# Mutational analysis of a nanobody designed against glutaredoxin

The target is glutaredoxin: MENSQLRAKIYGIPEDVYRCAGCAAVKEIFDEFKIPYEFIDVIYMAGDVQYNYKAIEEAAKASGVFPSKRVNYPVVILGGVYYPNLRTIKERLGELGYDIDSLD

Starting nanobody, numbered sequentially rather than by an antibody scheme: EVQLVESGGGLVQAGGSLRLFCAASGFASDDRTMAWLRQAPGKRREWVAMILLGNKIKYADSVKDRFTISRDNAKNTVSLQMNSLKPEDTAIYFCAAIEIEPLGDLKIKYHWGQGTQVTVSS

A model of the two together, with the target as the first chain:
Amino acid sequence: MENSQLRAKIYGIPEDVYRCAGCAAVKEIFDEFKIPYEFIDVIYMAGDVQYNYKAIEEAAKASGVFPSKRVNYPVVILGGVYYPNLRTIKERLGELGYDIDSLD
Amino acid sequence: EVQLVESGGGLVQAGGSLRLFCAASGFASDDRTMAWLRQAPGKRREWVAMILLGNKIKYADSVKDRFTISRDNAKNTVSLQMNSLKPEDTAIYFCAAIEIEPLGDLKIKYHWGQGTQVTVSS
Repeated sequence: MENSQLRAKIYGIPEDVYRCAGCAAVKEIFDEFKIPYEFIDVIYMAGDVQYNYKAIEEAAKASGVFPSKRVNYPVVILGGVYYPNLRTIKERLGELGYDIDSLD
Repeated sequence: EVQLVESGGGLVQAGGSLRLFCAASGFASDDRTMAWLRQAPGKRREWVAMILLGNKIKYADSVKDRFTISRDNAKNTVSLQMNSLKPEDTAIYFCAAIEIEPLGDLKIKYHWGQGTQVTVSS
């Protein structure tokens, strides 16, 4: 039996660029449950504002809006599956045995 | 209405110091990335210092260790302390606020002040 650890990927806006409440909320949940995640900056500051076009395209494809680039951030992939909002993320974590009630 | 008003410019001898101020209104300065940029005669506008959300700070190499950007939330101001000034620092200095629309295409909007002249004589 191969060991498999639940992992997440978050396409989002870094907090030093914009106060993204959804990004913060998802990170807090994953930190609380010790779920490892990668945070992928779709925008960043390097002299001026820079777009991570590869990440934006990936987020658009994962969330089903591609070829549109009008993405609602964050885009969250949990265990390889896209979840459109915080409610569905919490529901999935509950199905997996995480104590969702402790988040209140 | 978003407004930015720069002040503190003037004439100073090489090696001297000046402090620039940027008064912000219509928004809280700690809700935006704030920057100082400058434009010398005949040159393109270049950014020199930036203070991001959470007070993360970046400087252009040409001003590193000589200039200090800071934010005063109580006065809703951003300032630029300029030390060891050189004639090459002569420019109009602009304060800017960077606004990002997080929904859709991450549209960027810049708000600019009118600028304040800094002249460094040798």

All structures and effects described here are model-based predictions, and none has been tested in the laboratory.

## 1. D30S and D31G

Together, D30S and D31G in CDR1 are predicted to diminish binding. In the parent, Asp30 forms a backbone hydrogen bond to target Arg19, and Asp31 forms a salt bridge with it. The mutant cannot be placed reliably on the target, so the loss of charge pairing is only a plausible explanation. The starting design remains the parent.

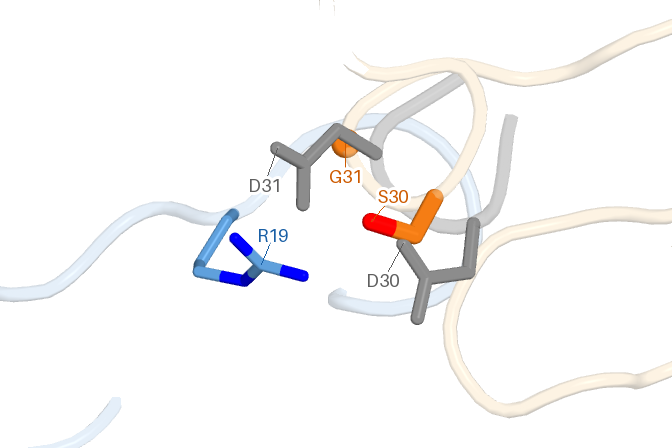
D30S and D31G beside target Arg19, with old side chains in gray, new ones in orange and target residues in blue. Here and below, any dashes link polar atoms that lie close in one sampled model; the text follows the consensus of the predictions, so the two can differ.

## 2. L103F

L103F in CDR3 leaves predicted affinity essentially unchanged and is not kept. Leucine only grazes target Asn72, and phenylalanine makes similarly marginal contact with target Val71 and Asn72, so the larger ring apparently finds little surface to bury.

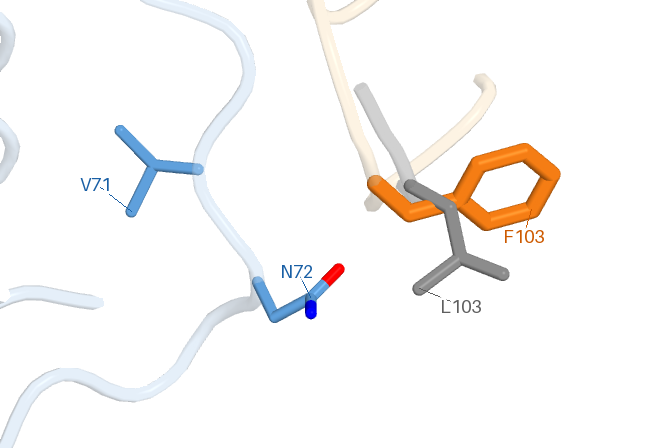
L103F near target Val71 and Asn72.

## 3. T33I

The predicted effect of T33I in CDR1 is positive, and this mutant becomes the parent. Threonine rests against target Met45, whereas isoleucine meets target Val17. Binder Ile108 gains contact with target Gln50 and a backbone hydrogen bond to Tyr51, while binder Lys58 trades its hydrogen bond to the target Met45 backbone for packing. A branched side chain without the hydroxyl probably suits these nonpolar surroundings better, although the indirect changes may also contribute.

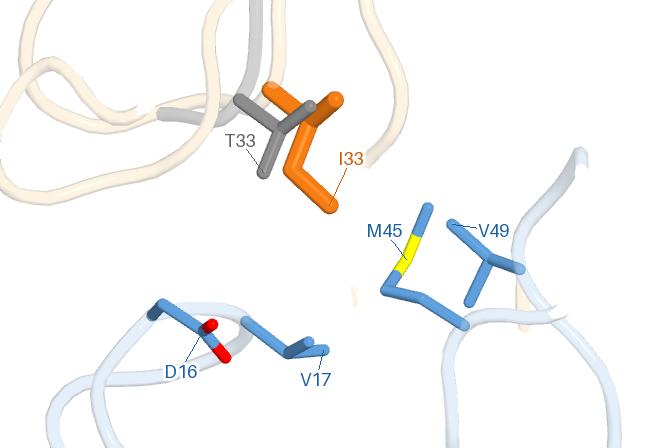
T33I with target Asp16, Val17, Met45 and Val49.

## 4. D105E

D105E in CDR3 is predicted to boost binding and is carried forward. Aspartate scarcely reaches target Lys69 and Arg70, while glutamate, one methylene longer, lies against Lys69. The charge is the same and no salt bridge appears, so reach is the likely benefit. It comes even though binder Leu106 loses its backbone hydrogen bond to target Tyr51.

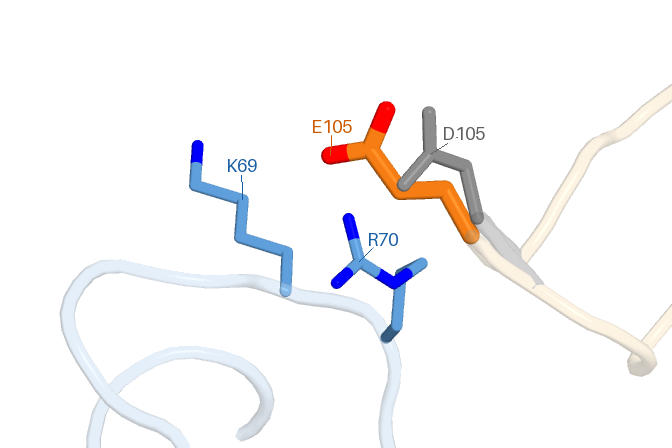
D105E beside target Lys69 and Arg70.

## 5. K58L

For K58L in CDR2, the predicted effect is neutral, and the parent is retained. Lysine packs against target Met45, which leucine only brushes. Binder Tyr110 gains packing with target Asp48, and binder Lys56 loses its salt bridge to target Asp16. These changes may be minor or may offset one another.

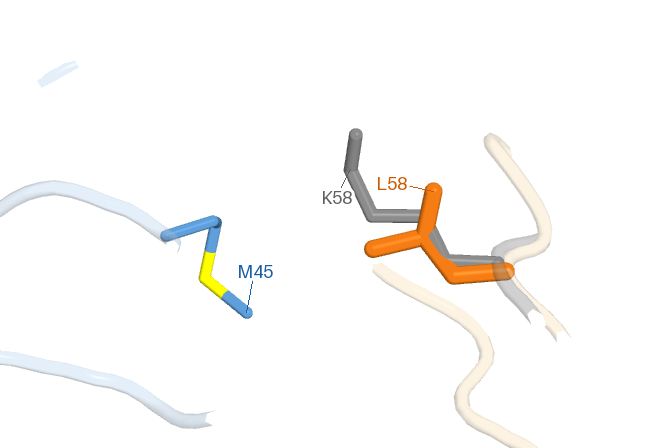
K58L next to target Met45.

## 6. I100G and I108R

With I100G and I108R in CDR3, predicted affinity is much lower, and both are discarded. In the parent, Ile100 covers target Val17 and Tyr18, while Ile108 sits against target Ile43, Val49, Gln50 and Tyr51. No dependable binding mode emerges for the mutant. Glycine removes a hydrophobic side chain and arginine brings charge to a largely nonpolar patch, so either or both could be responsible.

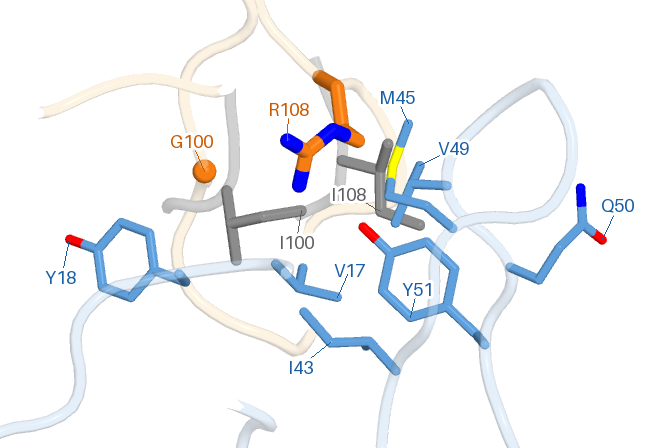
I100G and I108R among target Val17, Tyr18, Ile43, Met45, Val49, Gln50 and Tyr51.

## 7. P102A

P102A in CDR3 makes no appreciable difference to predicted binding and is not adopted. Alanine preserves the contact with target Tyr18, although binder Ile100 loses contact with target Val17. The proline ring therefore seems dispensable here.

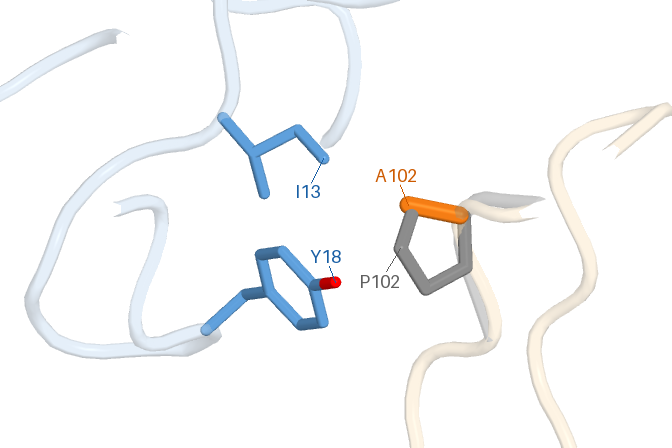
P102A with target Ile13 and Tyr18.

## 8. G104D and E105P

The CDR3 pair G104D and E105P has a strongly negative predicted effect, so the parent stands. Where Gly104 only skims the target, Asp104 packs and forms a salt bridge with target Arg70, but Pro105 largely gives up the glutamate's contact with target Lys69. Replacing a flexible glycine and adding a rigid proline may also strain the loop. The mutations cannot be separated, but a new salt bridge evidently does not guarantee a predicted gain.

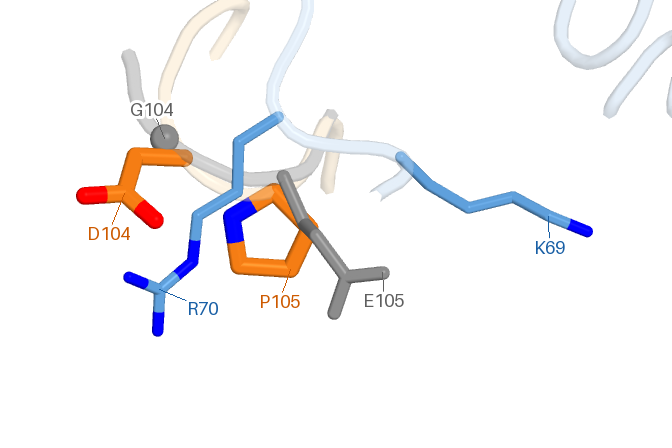
G104D and E105P beside target Lys69 and Arg70.

## 9. D30E and K107W

Combining D30E in CDR1 with K107W in CDR3 is predicted to diminish binding sharply, and neither is kept. Binder Glu30 retains the backbone hydrogen bond to target Arg19, and Trp107, like the lysine it replaces, hardly engages target Tyr51. Binder Ile108 loses contact with target Gln50, but these small differences do not explain so large a drop.

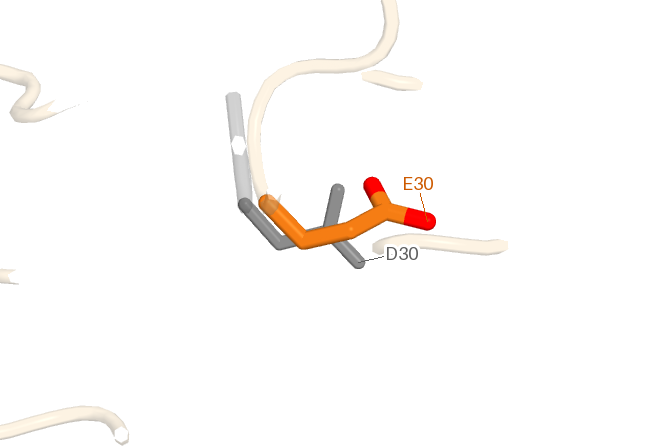
D30E, with no target residue close enough to be drawn.

## 10. L53V

Predicted affinity holds steady with L53V in CDR2, and the parent keeps leucine. Both residues contact target Asp16 and Val17 and form a main-chain hydrogen bond with the Asp16 backbone. Valine touches target Arg19 instead of Tyr18, and binder Lys56 loses its salt bridge. The tolerance may reflect a hydrogen bond that needs no particular side chain.

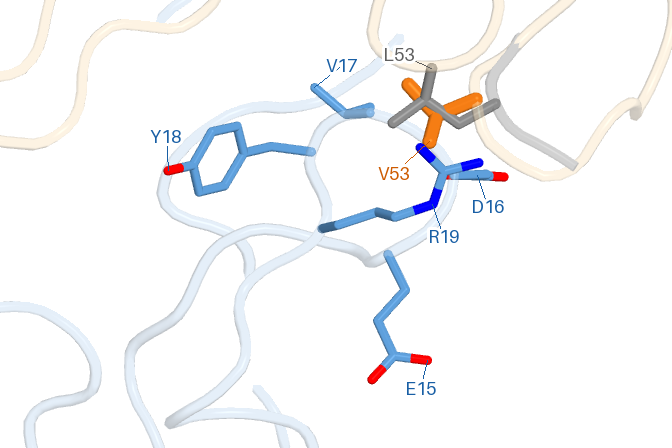
L53V along the target loop from Glu15 to Arg19.

## 11. G104Y and I108Y

G104Y with I108Y in CDR3 gives lower predicted affinity and is set aside. Binder Tyr104 makes only glancing contact with target Arg70. Binder Tyr108 still meets target Val49 and Tyr51, but lacks the isoleucine's contacts with Ile43 and Gln50 and its backbone hydrogen bond to Tyr51. Binder Ile98 and Ile100 also lose packing, despite gains in CDR1 and CDR2. One or both rings may be too bulky for CDR3 to seat closely.

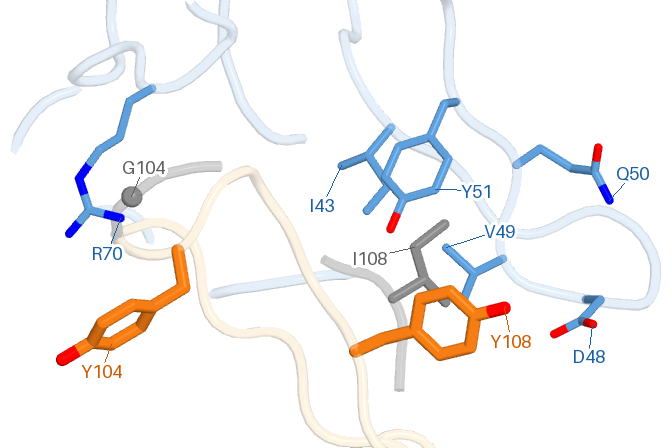
G104Y and I108Y with target Ile43, Asp48, Val49, Gln50, Tyr51 and Arg70.

## 12. K107E

The charge reversal K107E in CDR3 has a negative predicted effect and is not retained. Neither side chain has much contact with target Tyr51. However, binder Ile98, Ile100 and Ile108 lose contact with target Val49, Tyr18 and Ile43, respectively, while CDR1 and CDR2 gain contacts. Position 107 may thus influence how the rest of its loop sits.

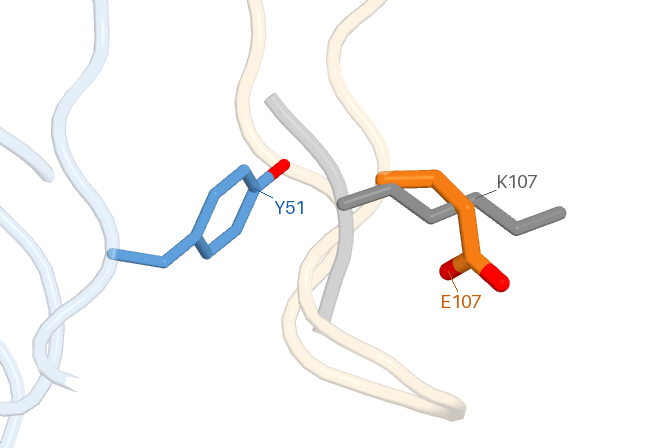
K107E near target Tyr51.

## 13. K107I

K107I is predicted to diminish binding, so lysine stays. Isoleucine is just as peripheral to target Tyr51, and binder Leu106 even regains its backbone hydrogen bond to that residue. The contacts do not account for the decline. Since acidic and hydrophobic replacements both fare worse, lysine may contribute through its charge or through loop conformation.

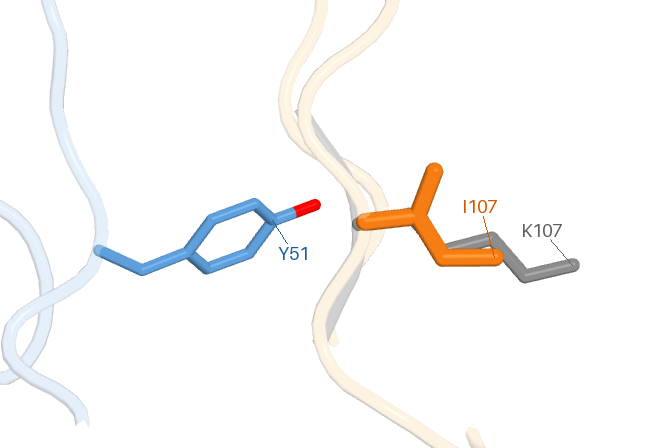
K107I near target Tyr51.

## 14. L52I

Predicted affinity is lower with L52I in CDR2, and the mutation is dropped. Both isomers pack against target Asp16 and Met45, and binder Ile100 gains contact with target Ile13, so the contacts offer no clear cause. Branching closer to the backbone may fit this site less comfortably.

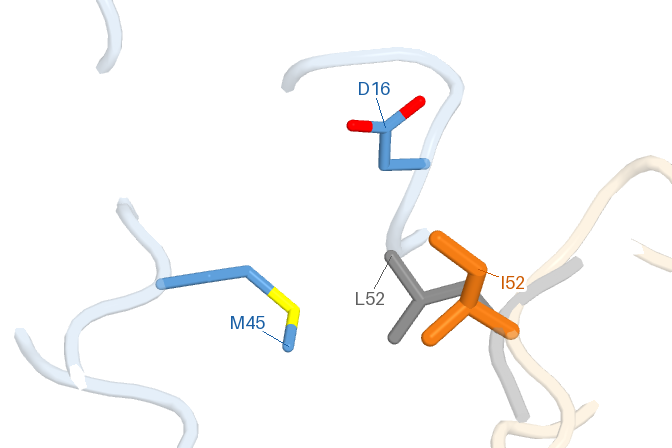
L52I with target Asp16 and Met45.

## 15. K56Y

K56Y in CDR2 is predicted to leave binding about the same and is not carried forward. Tyrosine packs against target Asp16 in place of the lysine's salt bridge. As with K58L and L53V, losing this ion pair carries no evident net cost, which suggests that it is not essential.

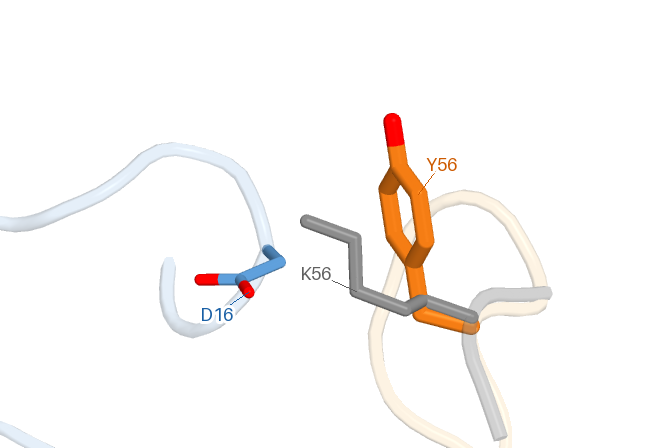
K56Y beside target Asp16.

## 16. G54V and Y110R

G54V in CDR2 and Y110R in CDR3 together give higher predicted affinity, making this mutant the parent. Gly54 has no stable target contact, whereas valine lies against target Glu15 and Asp16. Arginine replaces the tyrosine's hydrogen bond to target Asp48 with a salt bridge and also hydrogen-bonds to the backbone of target Val49. Binder Asp31 and Ile100 gain packing with target Arg19 and Ile13, respectively. Added surface contact and charge complementarity are both plausible causes, but neither mutation is tested alone.

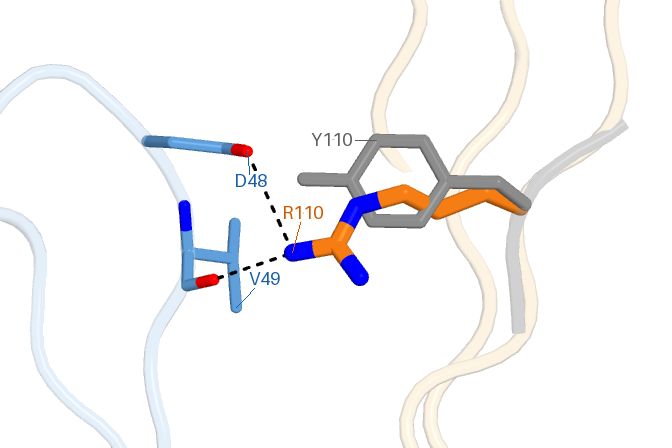
Y110R with target Asp48 and Val49.

## 17. V54L

The predicted effect of V54L in CDR2 is neutral, and valine is retained. Leucine keeps the contact with target Glu15 but not Asp16, and binder Ile100 loses contact with target Ile13. The extra length appears to offer no advantage.

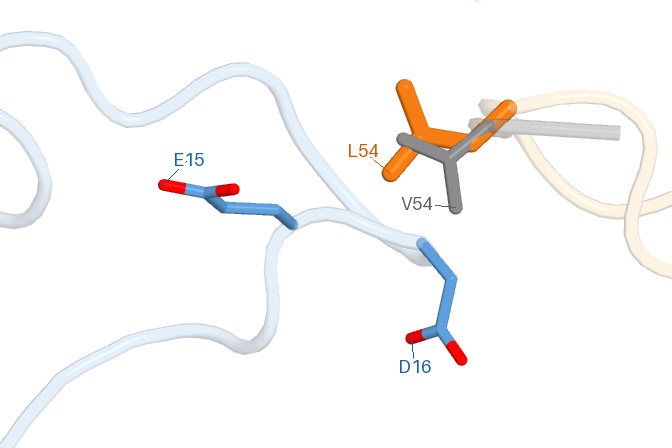
V54L beside target Glu15 and Asp16.

## Final design and target preferences

The best design carries T33I, G54V, D105E and Y110R. Its predicted affinity is much higher than that of the starting nanobody, and its interface is modelled with confidence.

Final sequence: EVQLVESGGGLVQAGGSLRLFCAASGFASDDRIMAWLRQAPGKRREWVAMILLVNKIKYADSVKDRFTISRDNAKNTVSLQMNSLKPEDTAIYFCAAIEIEPLGELKIKRHWGQGTQVTVSS

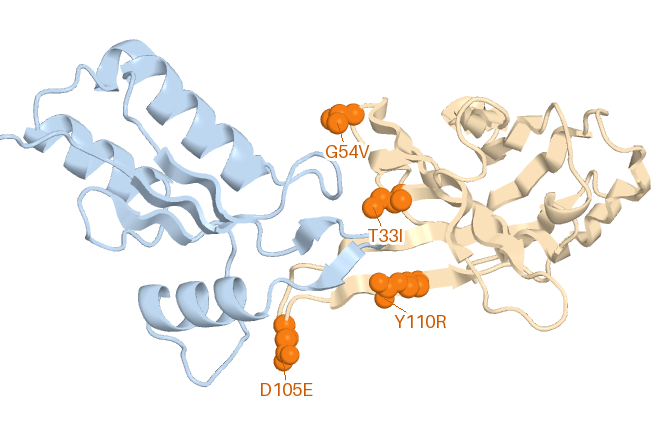
The final complex, with the target in pale blue, the binder in pale orange and side chains that differ from the start as orange spheres.

The predictions favor a binder with a largely aliphatic contact surface. In CDR3, Ile98, Leu106 and Ile108 cover the target surface around Ile43, Val49 and Tyr51, while Ile100 reaches target Ile13, Val17 and Tyr18. Binder Met50 and Leu52 cover target Met45, and isoleucine is preferred to threonine at binder position 33, beside target Val17. Leucine or valine at binder position 53 maintains the main-chain hydrogen bond to target Asp16.

Around this surface, the favored design offers complementary charges: binder Asp31 for target Arg19, Glu105 for target Lys69 and Arg110 for target Asp48. The support for Arg110 is shared with the aliphatic residue at binder position 54, where valine and leucine perform alike. Binder positions 56, 58, 102 and 103 tolerate the substitutions tried but gain nothing from them.

Within the binder, the predictions argue against isoleucine at position 52 and against replacing Lys107, despite its minimal target contact. On the less specific evidence of paired mutations, they also disfavor removing the CDR1 aspartates, exchanging Ile100 and Ile108 for very small, charged or aromatic residues, and introducing bulk at position 104 or proline at 105.